# Mutations in an antibody Fv directed at YafQ

The target is the mRNA interferase YafQ from Carnobacterium.

Target sequence: MLKLRKTSLFKKQYKKMISSGRYKEENFVEILKKLVNQEPLDEKHNDHSLVGQKRPVRELHINPDWLLIYLIDDKQLILTVVQTGTHSDLFGHKQQF

Starting Fv, numbered sequentially along each chain: VH: EVQLQQSGAELVRPGASVKLSCTASGFRGTRDRDHWVKQRPEQGLEWIGRISSYRGRTRYAPKFQDKATITADTSSNTAYLQLSSLTSEDTAVYYCTRLQKSSDGVYTYWGQGTTLTVSS VL: DIQMTQTTSSLSASLGDRVTISCRASQDIFGDVNWYQQKPDGTVKLLIYYKRRFPSGVPSRFSGSGSGTDYSLTISNLEQEDIATYFCQQGFIVPLTFGGGTKLEIK

Structure prediction before any mutation:
């Protein structure tokens, strides 16, 4: 099982997403549960690697308009949730994750 | 009537193997997961593992990884728990549980339990 | 492994009372807690799956609450049929783990 870590930026972005009232915390928890238990995600979540990044970060869709950027260190068994937001929030400016 | 019917009590010798069964009847809708749980008075409830309807995938608690094998037969609506190399520590009541999705909700049902006694 | 702790092993109350049974996880389980009722004859049923869709035909006098590491089951208007042992169980990280149980008795 993976040990969960959250970045400070993720915490701020997550609070913003939940406070909007459009996004349900339950949907994030279901994804988180599968990631920490190293279980397969449903294909609808479109989990994939991001190209052109300094770290091997991955992106998935919690919902169609709610993205999660995360990183797994397989040797230390650490799951880091790096950022979250809409596509515009995360890719509206060039950013390294 | 919806029920999980477990096989009868077992008295076995150390070193043997046993296969416990759990047959579902009266269920409608889609099966999701079957679980097995061990209960001893001093150790409480212990999760052994589960078998999922998704490709028959199994998951075990590390403690039971070399002790237990969970299988299912969808044609007979039966789940199985096989326990190997039995010792006195395996003496317990064993429960099966099933998560069942139906048109009026999601339900978790428990079988009546099977008493296993491992004795010389 | 996540340890689930029910510090109250036995609880005595009167018919019609409101009782609350507590459960603490050794780490955040994100609301993924289930509550089970085990009757004296050994029969077990699910009462509550916290942050899940609906009660599975469970009387409305049962409710669950909590977040993070601290969770509780509340039984309002206690009835004779509620004599049982109540277990919490976390479903967040395998292996799934249970609390030690709280035995509820009617005075």
């Amino acid at each position: 099982m993976l040990k969960l870590r959250k970045t400070s930026l993720f915490k701020k972005q997550y609070k913003k997403m939940i406070s909007s009232g459009r996004y349900k915390e339950e949907n994030f928890v279901e994804i988180l549960k599968k990631l920490v238990n190293q279980e397969p995600l449903d294909e609808k979540h479109n989990d994939h690697s991001l190209v052109g990044q300094k770290r091997p970060v991955r992106e998935l869709h919690i919902n169609p308009d709610w993205l999660l950027i995360y990183l797994i260190d397989d040797k230390q068994l650490i799951l880091t949730v790096v950022q979250t937001g809409t596509h515009s929030d995360l890719f509206g400016h060039k950013q390294q994750f | 009537e919806v029920q999980l019917q477990q096989s009868g009590a077992e008295l076995v010798r150390p070193g043997a193997s046993v296969k416990l069964s759990c047959t579902a009847s009266g269920f409608r809708g889609t099966r999701d997961r079957d679980h097995w749980v061990k209960q001893r008075p001093e150790q409480g409830l212990e999760w052994i593992g589960r078998i999922s309807s998704y490709r028959g995938r199994t998951r075990y608690a590390p403690k039971f990884q070399d002790k237990a094998t969970i299988t299912a037969d969808t044609s007979s609506n039966t789940a199985y728990l096989q326990l190997s190399s039995l010792t006195s520590e395996d003496t317990a009541v064993y429960y099966c549980t099933r998560l069942q999705k139906s048109s009026d909700g999601v339900y978790t049902y428990w079988g009546q339990g099977t008493t296993l006694t491992v004795s010389s | 492994d996540i340890q689930m702790t029910q510090t109250t092993s036995s609880l005595s109350a009167s018919l019609g009372d409101r009782v609350t049974i507590s459960c603490r996880a050794s780490q955040d389980i994100f609301g993924d807690v289930n509550w089970y009722q085990q009757k004296p004859d050994g029969t077990v049923k699910l009462l509550i799956y916290y942050k899940r869709r609906f009660p599975s035909g469970v009387p409305s006098r049962f409710s669950g609450s909590g977040s993070g590491t601290d969770y509780s089951l509340t039984i309002s208007n206690l009835e004779q049929e509620d004599i049982a042992t109540y277990f919490c169980q976390q479903g967040f990280i395998v292996p799934l783990t249970f609390g030690g149980g709280t035995k509820l008795e009617i005075k």

All structures and effects on binding described here are computed, and none has been measured.

## Light-chain R53H/G91D/F92R

With light-chain R53H/G91D/F92R, predicted binding is far weaker than for the starting design, which remains the reference. In that design, light-chain Arg53 forms a salt bridge with target Glu26, and the Gly91 backbone hydrogen-bonds to target Lys33. Light-chain Phe92 lies against target Leu32, Lys33 and Val36, with its backbone bonded to Asn37.

The variant cannot be placed reliably on the target, so its contacts are unknown. Arginine may suit the largely nonpolar patch poorly, and aspartate may not fit where glycine does, but these effects cannot be separated.

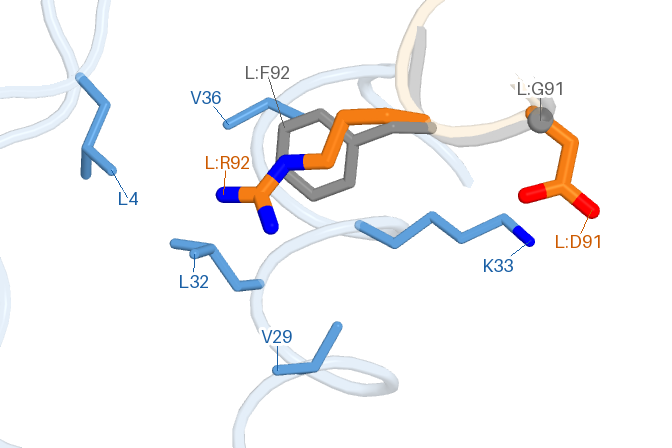
Light-chain F92R/G91D is overlaid on the starting pose near target Leu32, Lys33 and Val36, with old side chains gray, new ones orange and target residues blue. Throughout, dashed lines are the polar contacts of just the one model drawn; only those that persist from model to model count as bonds in the text.

## Light-chain R53K/V94F

Light-chain R53K/V94F gives higher predicted affinity, and this variant becomes the reference. In CDR-L2, Lys53 preserves the positive charge and the salt bridge to target Glu26. In CDR-L3, Phe94 keeps the backbone hydrogen bond to target Asn37 but rests against Asn37 and Glu39, whereas valine contacts target Met1. The reach of the aromatic ring is a plausible source of the gain, although neither mutation is tested alone.

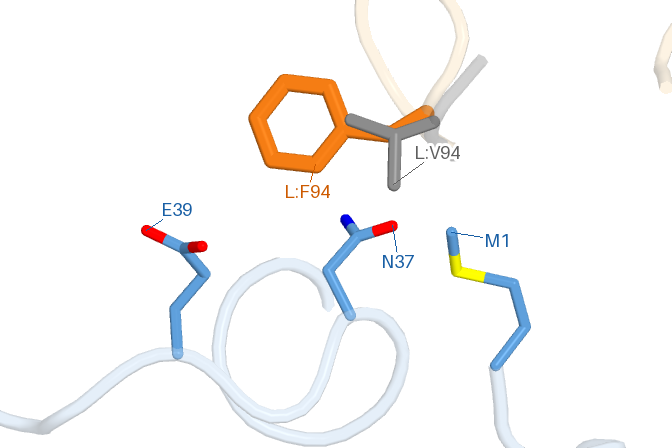
Light-chain V94F is shown with target Met1, Asn37 and Glu39.

## Heavy-chain R33Y/R57I and light-chain D32Q

Combining heavy-chain R33Y/R57I with light-chain D32Q leaves predicted binding about the same, and the reference is kept. Heavy-chain position 33 makes no persistent contact with either side chain, while Ile57 gives up the arginine's contact with target Pro40.

In CDR-L1, Gln32 replaces the salt bridge to target Lys33 with a hydrogen bond and also reaches target Val29. Light-chain Tyr50 and Phe92 lose contact with that valine, and Tyr50 also leaves target Glu26. Gains and losses may roughly cancel.

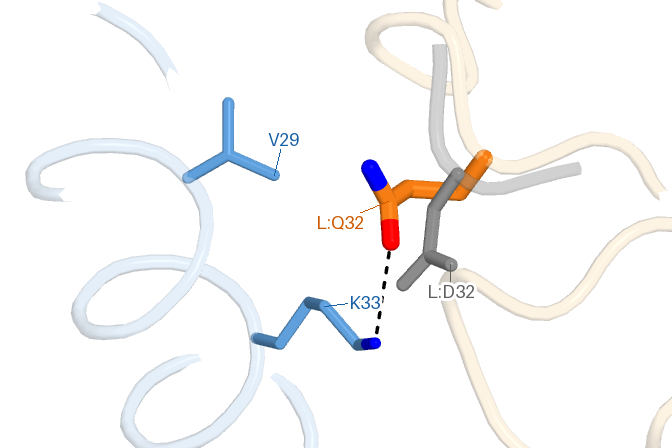
Light-chain D32Q appears beside target Val29 and Lys33.

## Light-chain F94Y

Light-chain F94Y has little effect on predicted affinity and is not carried forward. Tyrosine retains both the packing and the backbone hydrogen bond at target Asn37 but no longer rests on target Glu39. Neither that contact nor the added hydroxyl appears decisive.

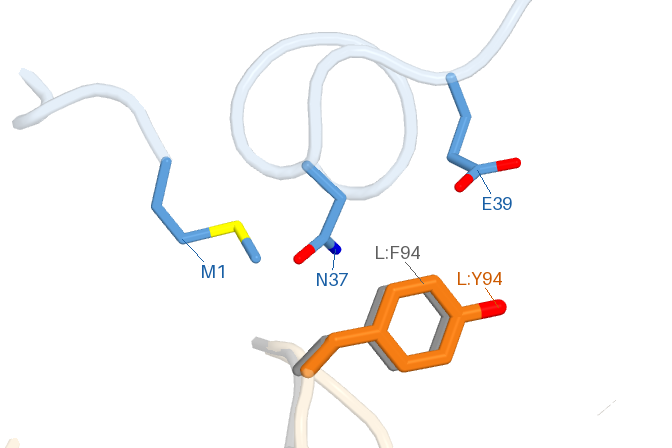
Target Met1, Asn37 and Glu39 are drawn around light-chain F94Y.

## Light-chain Y50S

The light-chain Y50S variant is about as likely to bind as the reference, by the model, and Tyr50 stays. The tyrosine lies against Glu26 and Val29 on the target helix, whereas the short serine makes no lasting contact. This suggests that the tyrosine's packing contributes little.

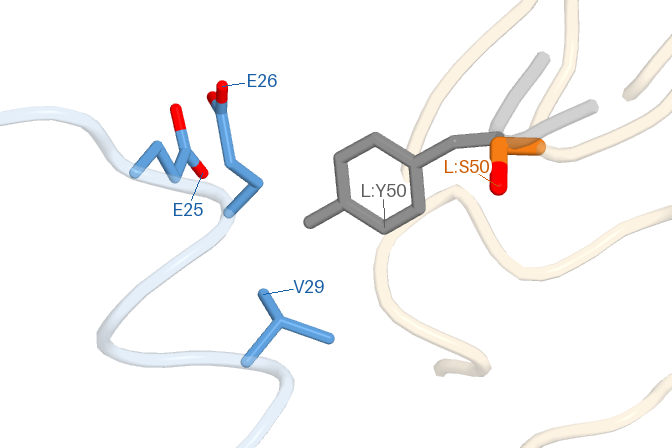
Light-chain Y50S is shown near target Glu25, Glu26 and Val29.

## Light-chain F30L/G91D/F94P

Light-chain F30L/G91D/F94P makes predicted binding much weaker and is discarded. In the reference, Phe30 covers target Leu4, Lys6, Val29 and Leu32, Gly91 just grazes target Lys33, and Phe94 engages target Asn37 and Glu39.

No dependable bound arrangement emerges for the variant. Leucine offers less surface than phenylalanine, and proline restricts the backbone and removes its amide hydrogen, which could disrupt the bond to target Asn37. G91D also occurs in the earlier variant that could not be placed, making it a suspect without proving it responsible.

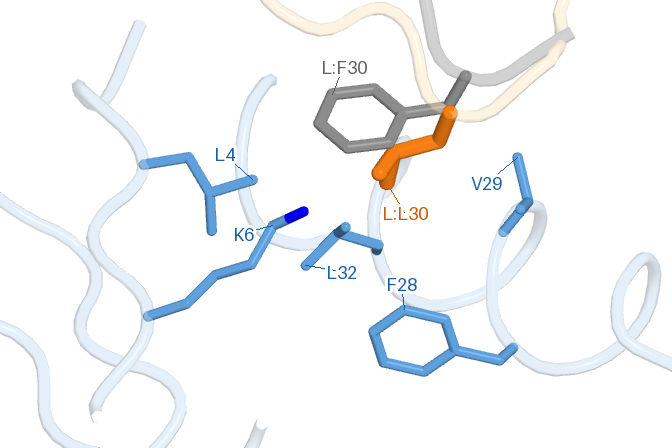
Light-chain F30L is drawn with target Leu4, Lys6, Phe28, Val29 and Leu32.

## Heavy-chain R57N and light-chain D32K

For heavy-chain R57N with light-chain D32K, predicted affinity is far lower, so the reference stands. Heavy-chain Asn57 loses contact with target Pro40. Light-chain Lys32 abandons the aspartate's salt bridge to target Lys33, pairing instead with target Glu30 and touching Val29. Nearby, light-chain Lys53 loses its bridge to target Glu26, and light-chain Tyr50 trades its packing for a hydrogen bond to target Lys33.

Because the variant containing heavy-chain R57I tolerates losing the same proline contact, charge reversal beside target Lys33 is the likelier cause. A new salt bridge need not compensate for disturbed neighbors.

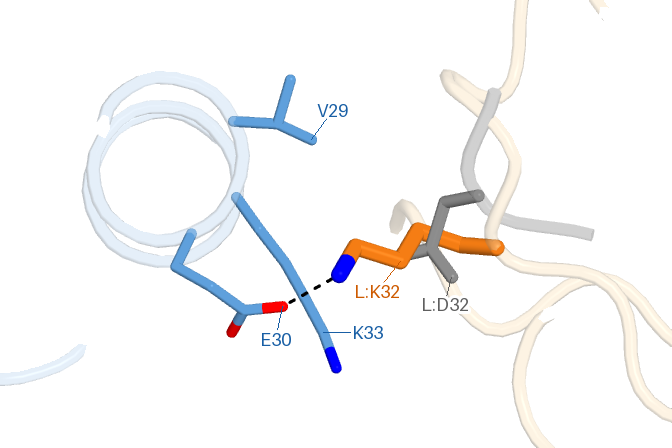
Light-chain D32K appears with target Val29, Glu30 and Lys33.

## Light-chain D32N/G91N/F92L

With light-chain D32N/G91N/F92L, the Fv is much less likely to bind, by the model, and none of these mutations is retained. Neutral Asn32 loses the salt bridge to target Lys33, which both it and Asn91 only brush. Leu92 keeps the backbone bond to target Asn37 and contact with Leu32 and Lys33, but misses target Val29 and Val36. Light-chain Phe94 also loses contact with target Glu39. Reduced coverage of the helix, the lost charge pair and the replacement of glycine could all contribute.

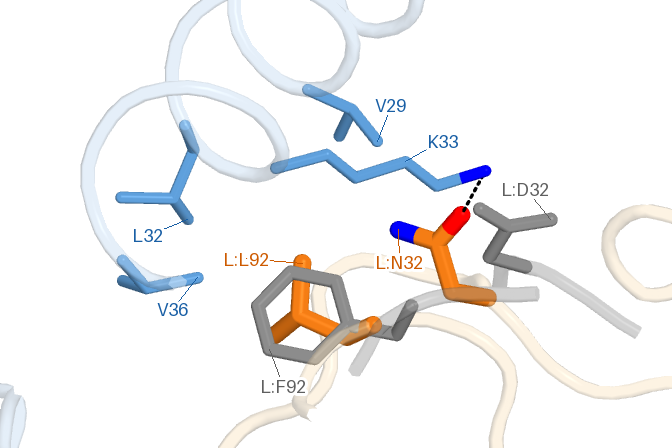
Light-chain D32N/F92L is shown against target Val29, Leu32, Lys33 and Val36.

## Light-chain I93L

Light-chain I93L makes predicted binding stronger and joins R53K/V94F in the new reference. Leucine contacts target Met1 and Val36, just as isoleucine does. Elsewhere, heavy-chain Arg57 loses contact with target Pro40, and light-chain Phe92 with target Val29. The contacts therefore do not explain the gain, though leucine's different branching may fit this nonpolar site more comfortably.

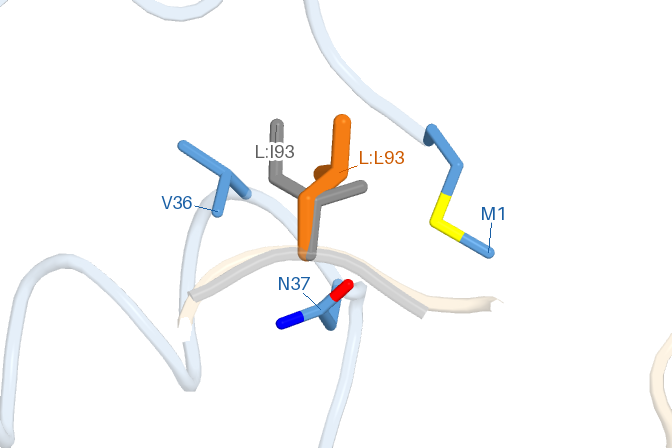
Light-chain I93L is drawn beside target Met1, Val36 and Asn37.

## Heavy-chain R50K

After heavy-chain R50K, predicted affinity is essentially unchanged, and the reference keeps Arg50. Both side chains form a salt bridge from CDR-H2 to target Glu39, suggesting that a positive charge suffices without arginine's particular geometry.

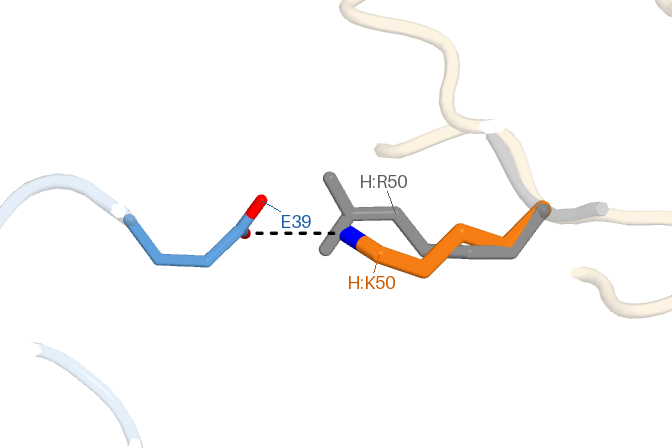
Heavy-chain R50K is shown with target Glu39.

## Heavy-chain D104G and light-chain F30E/Y50W

Heavy-chain D104G together with light-chain F30E/Y50W yields higher predicted affinity, and all are carried into the reference. Light-chain Glu30 gives up the phenylalanine's contact with target Leu4 but forms a salt bridge with Lys6 on the same strand, while still lying against target Val29 and Leu32. Light-chain Trp50 covers target Glu26 and Val29, whereas Tyr50 has no stable contact in the preceding reference.

Heavy-chain position 104 makes no consistent contact before or after, although heavy-chain Tyr54 and Arg57 now both meet target Pro40. The added charge pair and larger ring are reasonable explanations, but an indirect effect of the glycine cannot be excluded.

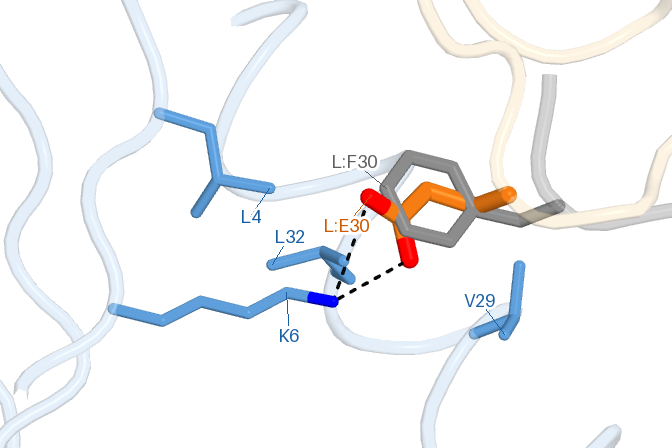
Light-chain F30E appears among target Leu4, Lys6, Val29 and Leu32.

## Light-chain F94L

Light-chain F94L leaves the Fv about equally likely to bind, by the model, so Phe94 remains. Like tyrosine before it, leucine holds the packing and backbone bond at target Asn37 while losing target Glu39. An aromatic ring thus seems unnecessary if the side chain can still lie against the asparagine.

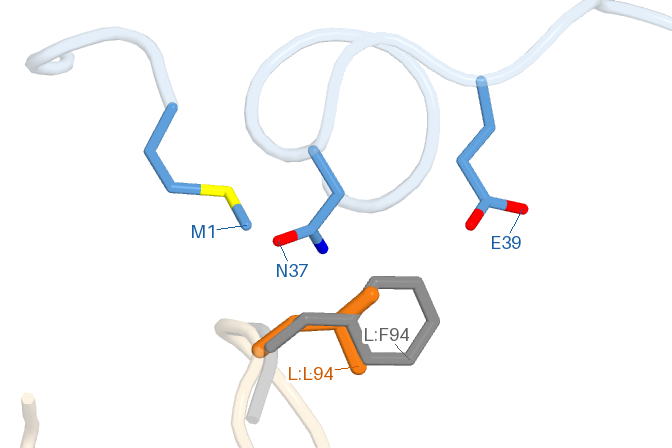
Light-chain F94L is displayed with target Met1, Asn37 and Glu39.

## Heavy-chain S102G and light-chain G31K

Pairing heavy-chain S102G with light-chain G31K produces no clear change in predicted binding, and neither is adopted. Heavy-chain position 102 has no regular partner on the target in either form. Light-chain Lys31 adds packing and a salt bridge with target Glu25, which glycine does not engage. The cost of desolvating and ordering a flexible lysine may offset the attraction.

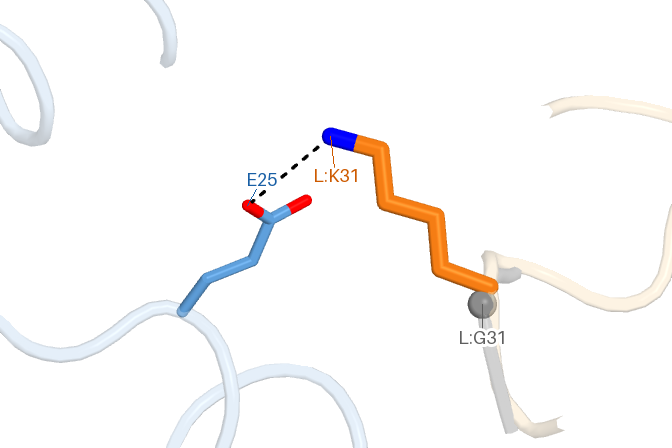
Light-chain G31K is drawn next to target Glu25.

## Heavy-chain S103R

With heavy-chain S103R, predicted affinity stays level, and the reference is unaltered. Neither serine nor arginine at this CDR-H3 position maintains contact with the target, consistent with the extra charge having no partner.

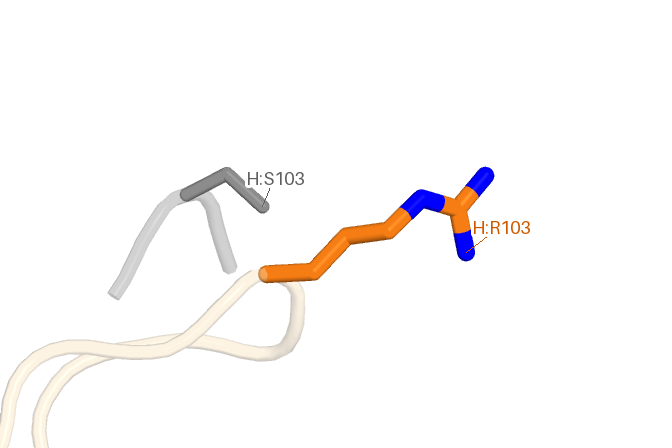
Heavy-chain S103R is shown with no target residue close enough to draw.

## Heavy-chain S102G and light-chain G31K/D32A

Heavy-chain S102G plus light-chain G31K/D32A roughly matches the reference in predicted binding and does not replace it. Heavy-chain Gly102 again makes no sustained contact, and light-chain Lys31 again pairs with target Glu25. Light-chain Ala32 only skims target Val29 and Lys33, losing the salt bridge.

Target Lys33 also loses its hydrogen bond to light-chain Gly91 and its packing with Phe92, while light-chain Glu30 exchanges target Val29 for Leu4. Either the new salt bridge compensates, or these losses cost little.

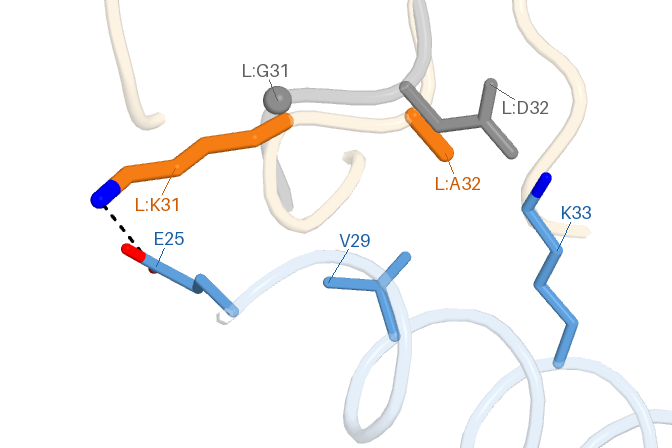
Light-chain G31K/D32A appears with target Glu25, Val29 and Lys33.

## Light-chain D32A

Light-chain D32A alone leaves predicted affinity about where it is and is not retained. Target Lys33 loses both the aspartate's salt bridge and the backbone bond from light-chain Gly91, while light-chain Trp50 gains a hydrogen bond to target Glu26. The aspartate thus appears dispensable in this reference even without light-chain Lys31.

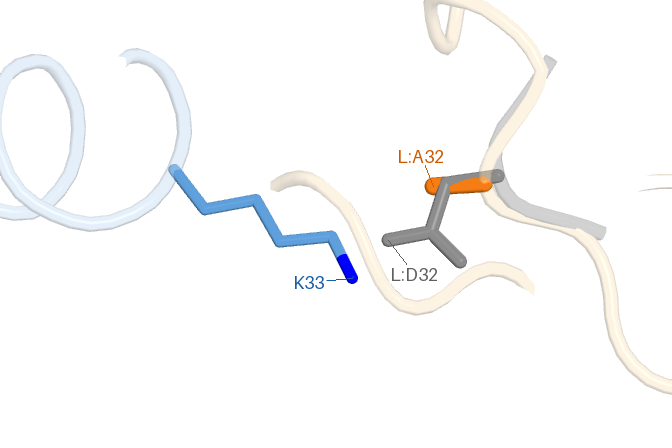
Light-chain D32A is shown beside target Lys33.

## Heavy-chain D104G and light-chain F30E/Y50W/R53K/I93L/V94F

These accumulated mutations define the best design overall, whose predicted binding is far stronger than that of the starting Fv and whose interface is modelled with confidence.

Final sequence: VH: EVQLQQSGAELVRPGASVKLSCTASGFRGTRDRDHWVKQRPEQGLEWIGRISSYRGRTRYAPKFQDKATITADTSSNTAYLQLSSLTSEDTAVYYCTRLQKSSGGVYTYWGQGTTLTVSS VL: DIQMTQTTSSLSASLGDRVTISCRASQDIEGDVNWYQQKPDGTVKLLIYWKRKFPSGVPSRFSGSGSGTDYSLTISNLEQEDIATYFCQQGFLFPLTFGGGTKLEIK

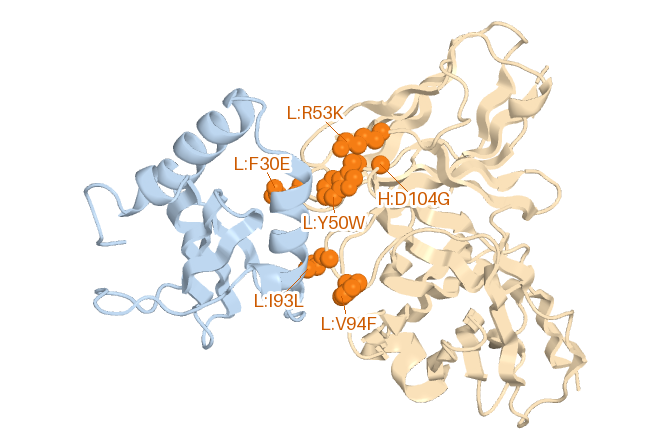
The whole final complex shows the target in pale blue, the binder in pale orange and side chains that differ from the start as orange spheres.

The predictions favor a binder that covers the target helix from Glu26 to Asn37 with nonpolar side chains and places complementary charges around it. CDR-L3 supplies the center, with Phe92 against target Leu32, Lys33 and Val36, and leucine preferred over isoleucine at position 93, against target Met1 and Val36. Light-chain position 94 accepts phenylalanine, tyrosine or leucine, and the backbones of positions 92 and 94 hydrogen-bond to target Asn37.

Around this center, light-chain Glu30 pairs with target Lys6, and light-chain Trp50 covers target Glu26 and Val29, although these two are supported only as part of a joint change. Basic residues meet the target's glutamates: light-chain Lys53 at Glu26, and heavy-chain Arg59 plus either arginine or lysine at position 50 at Glu39. Extra positive charge at light-chain position 31 or heavy-chain position 103 brings no evident predicted benefit.

Light-chain position 32 tolerates aspartate, alanine or, in combination, glutamine, but lysine beside target Lys33 is best avoided. So are replacements of light-chain Gly91 or Phe92 and proline at position 94, with the caution that each of these warnings rests on variants carrying several mutations.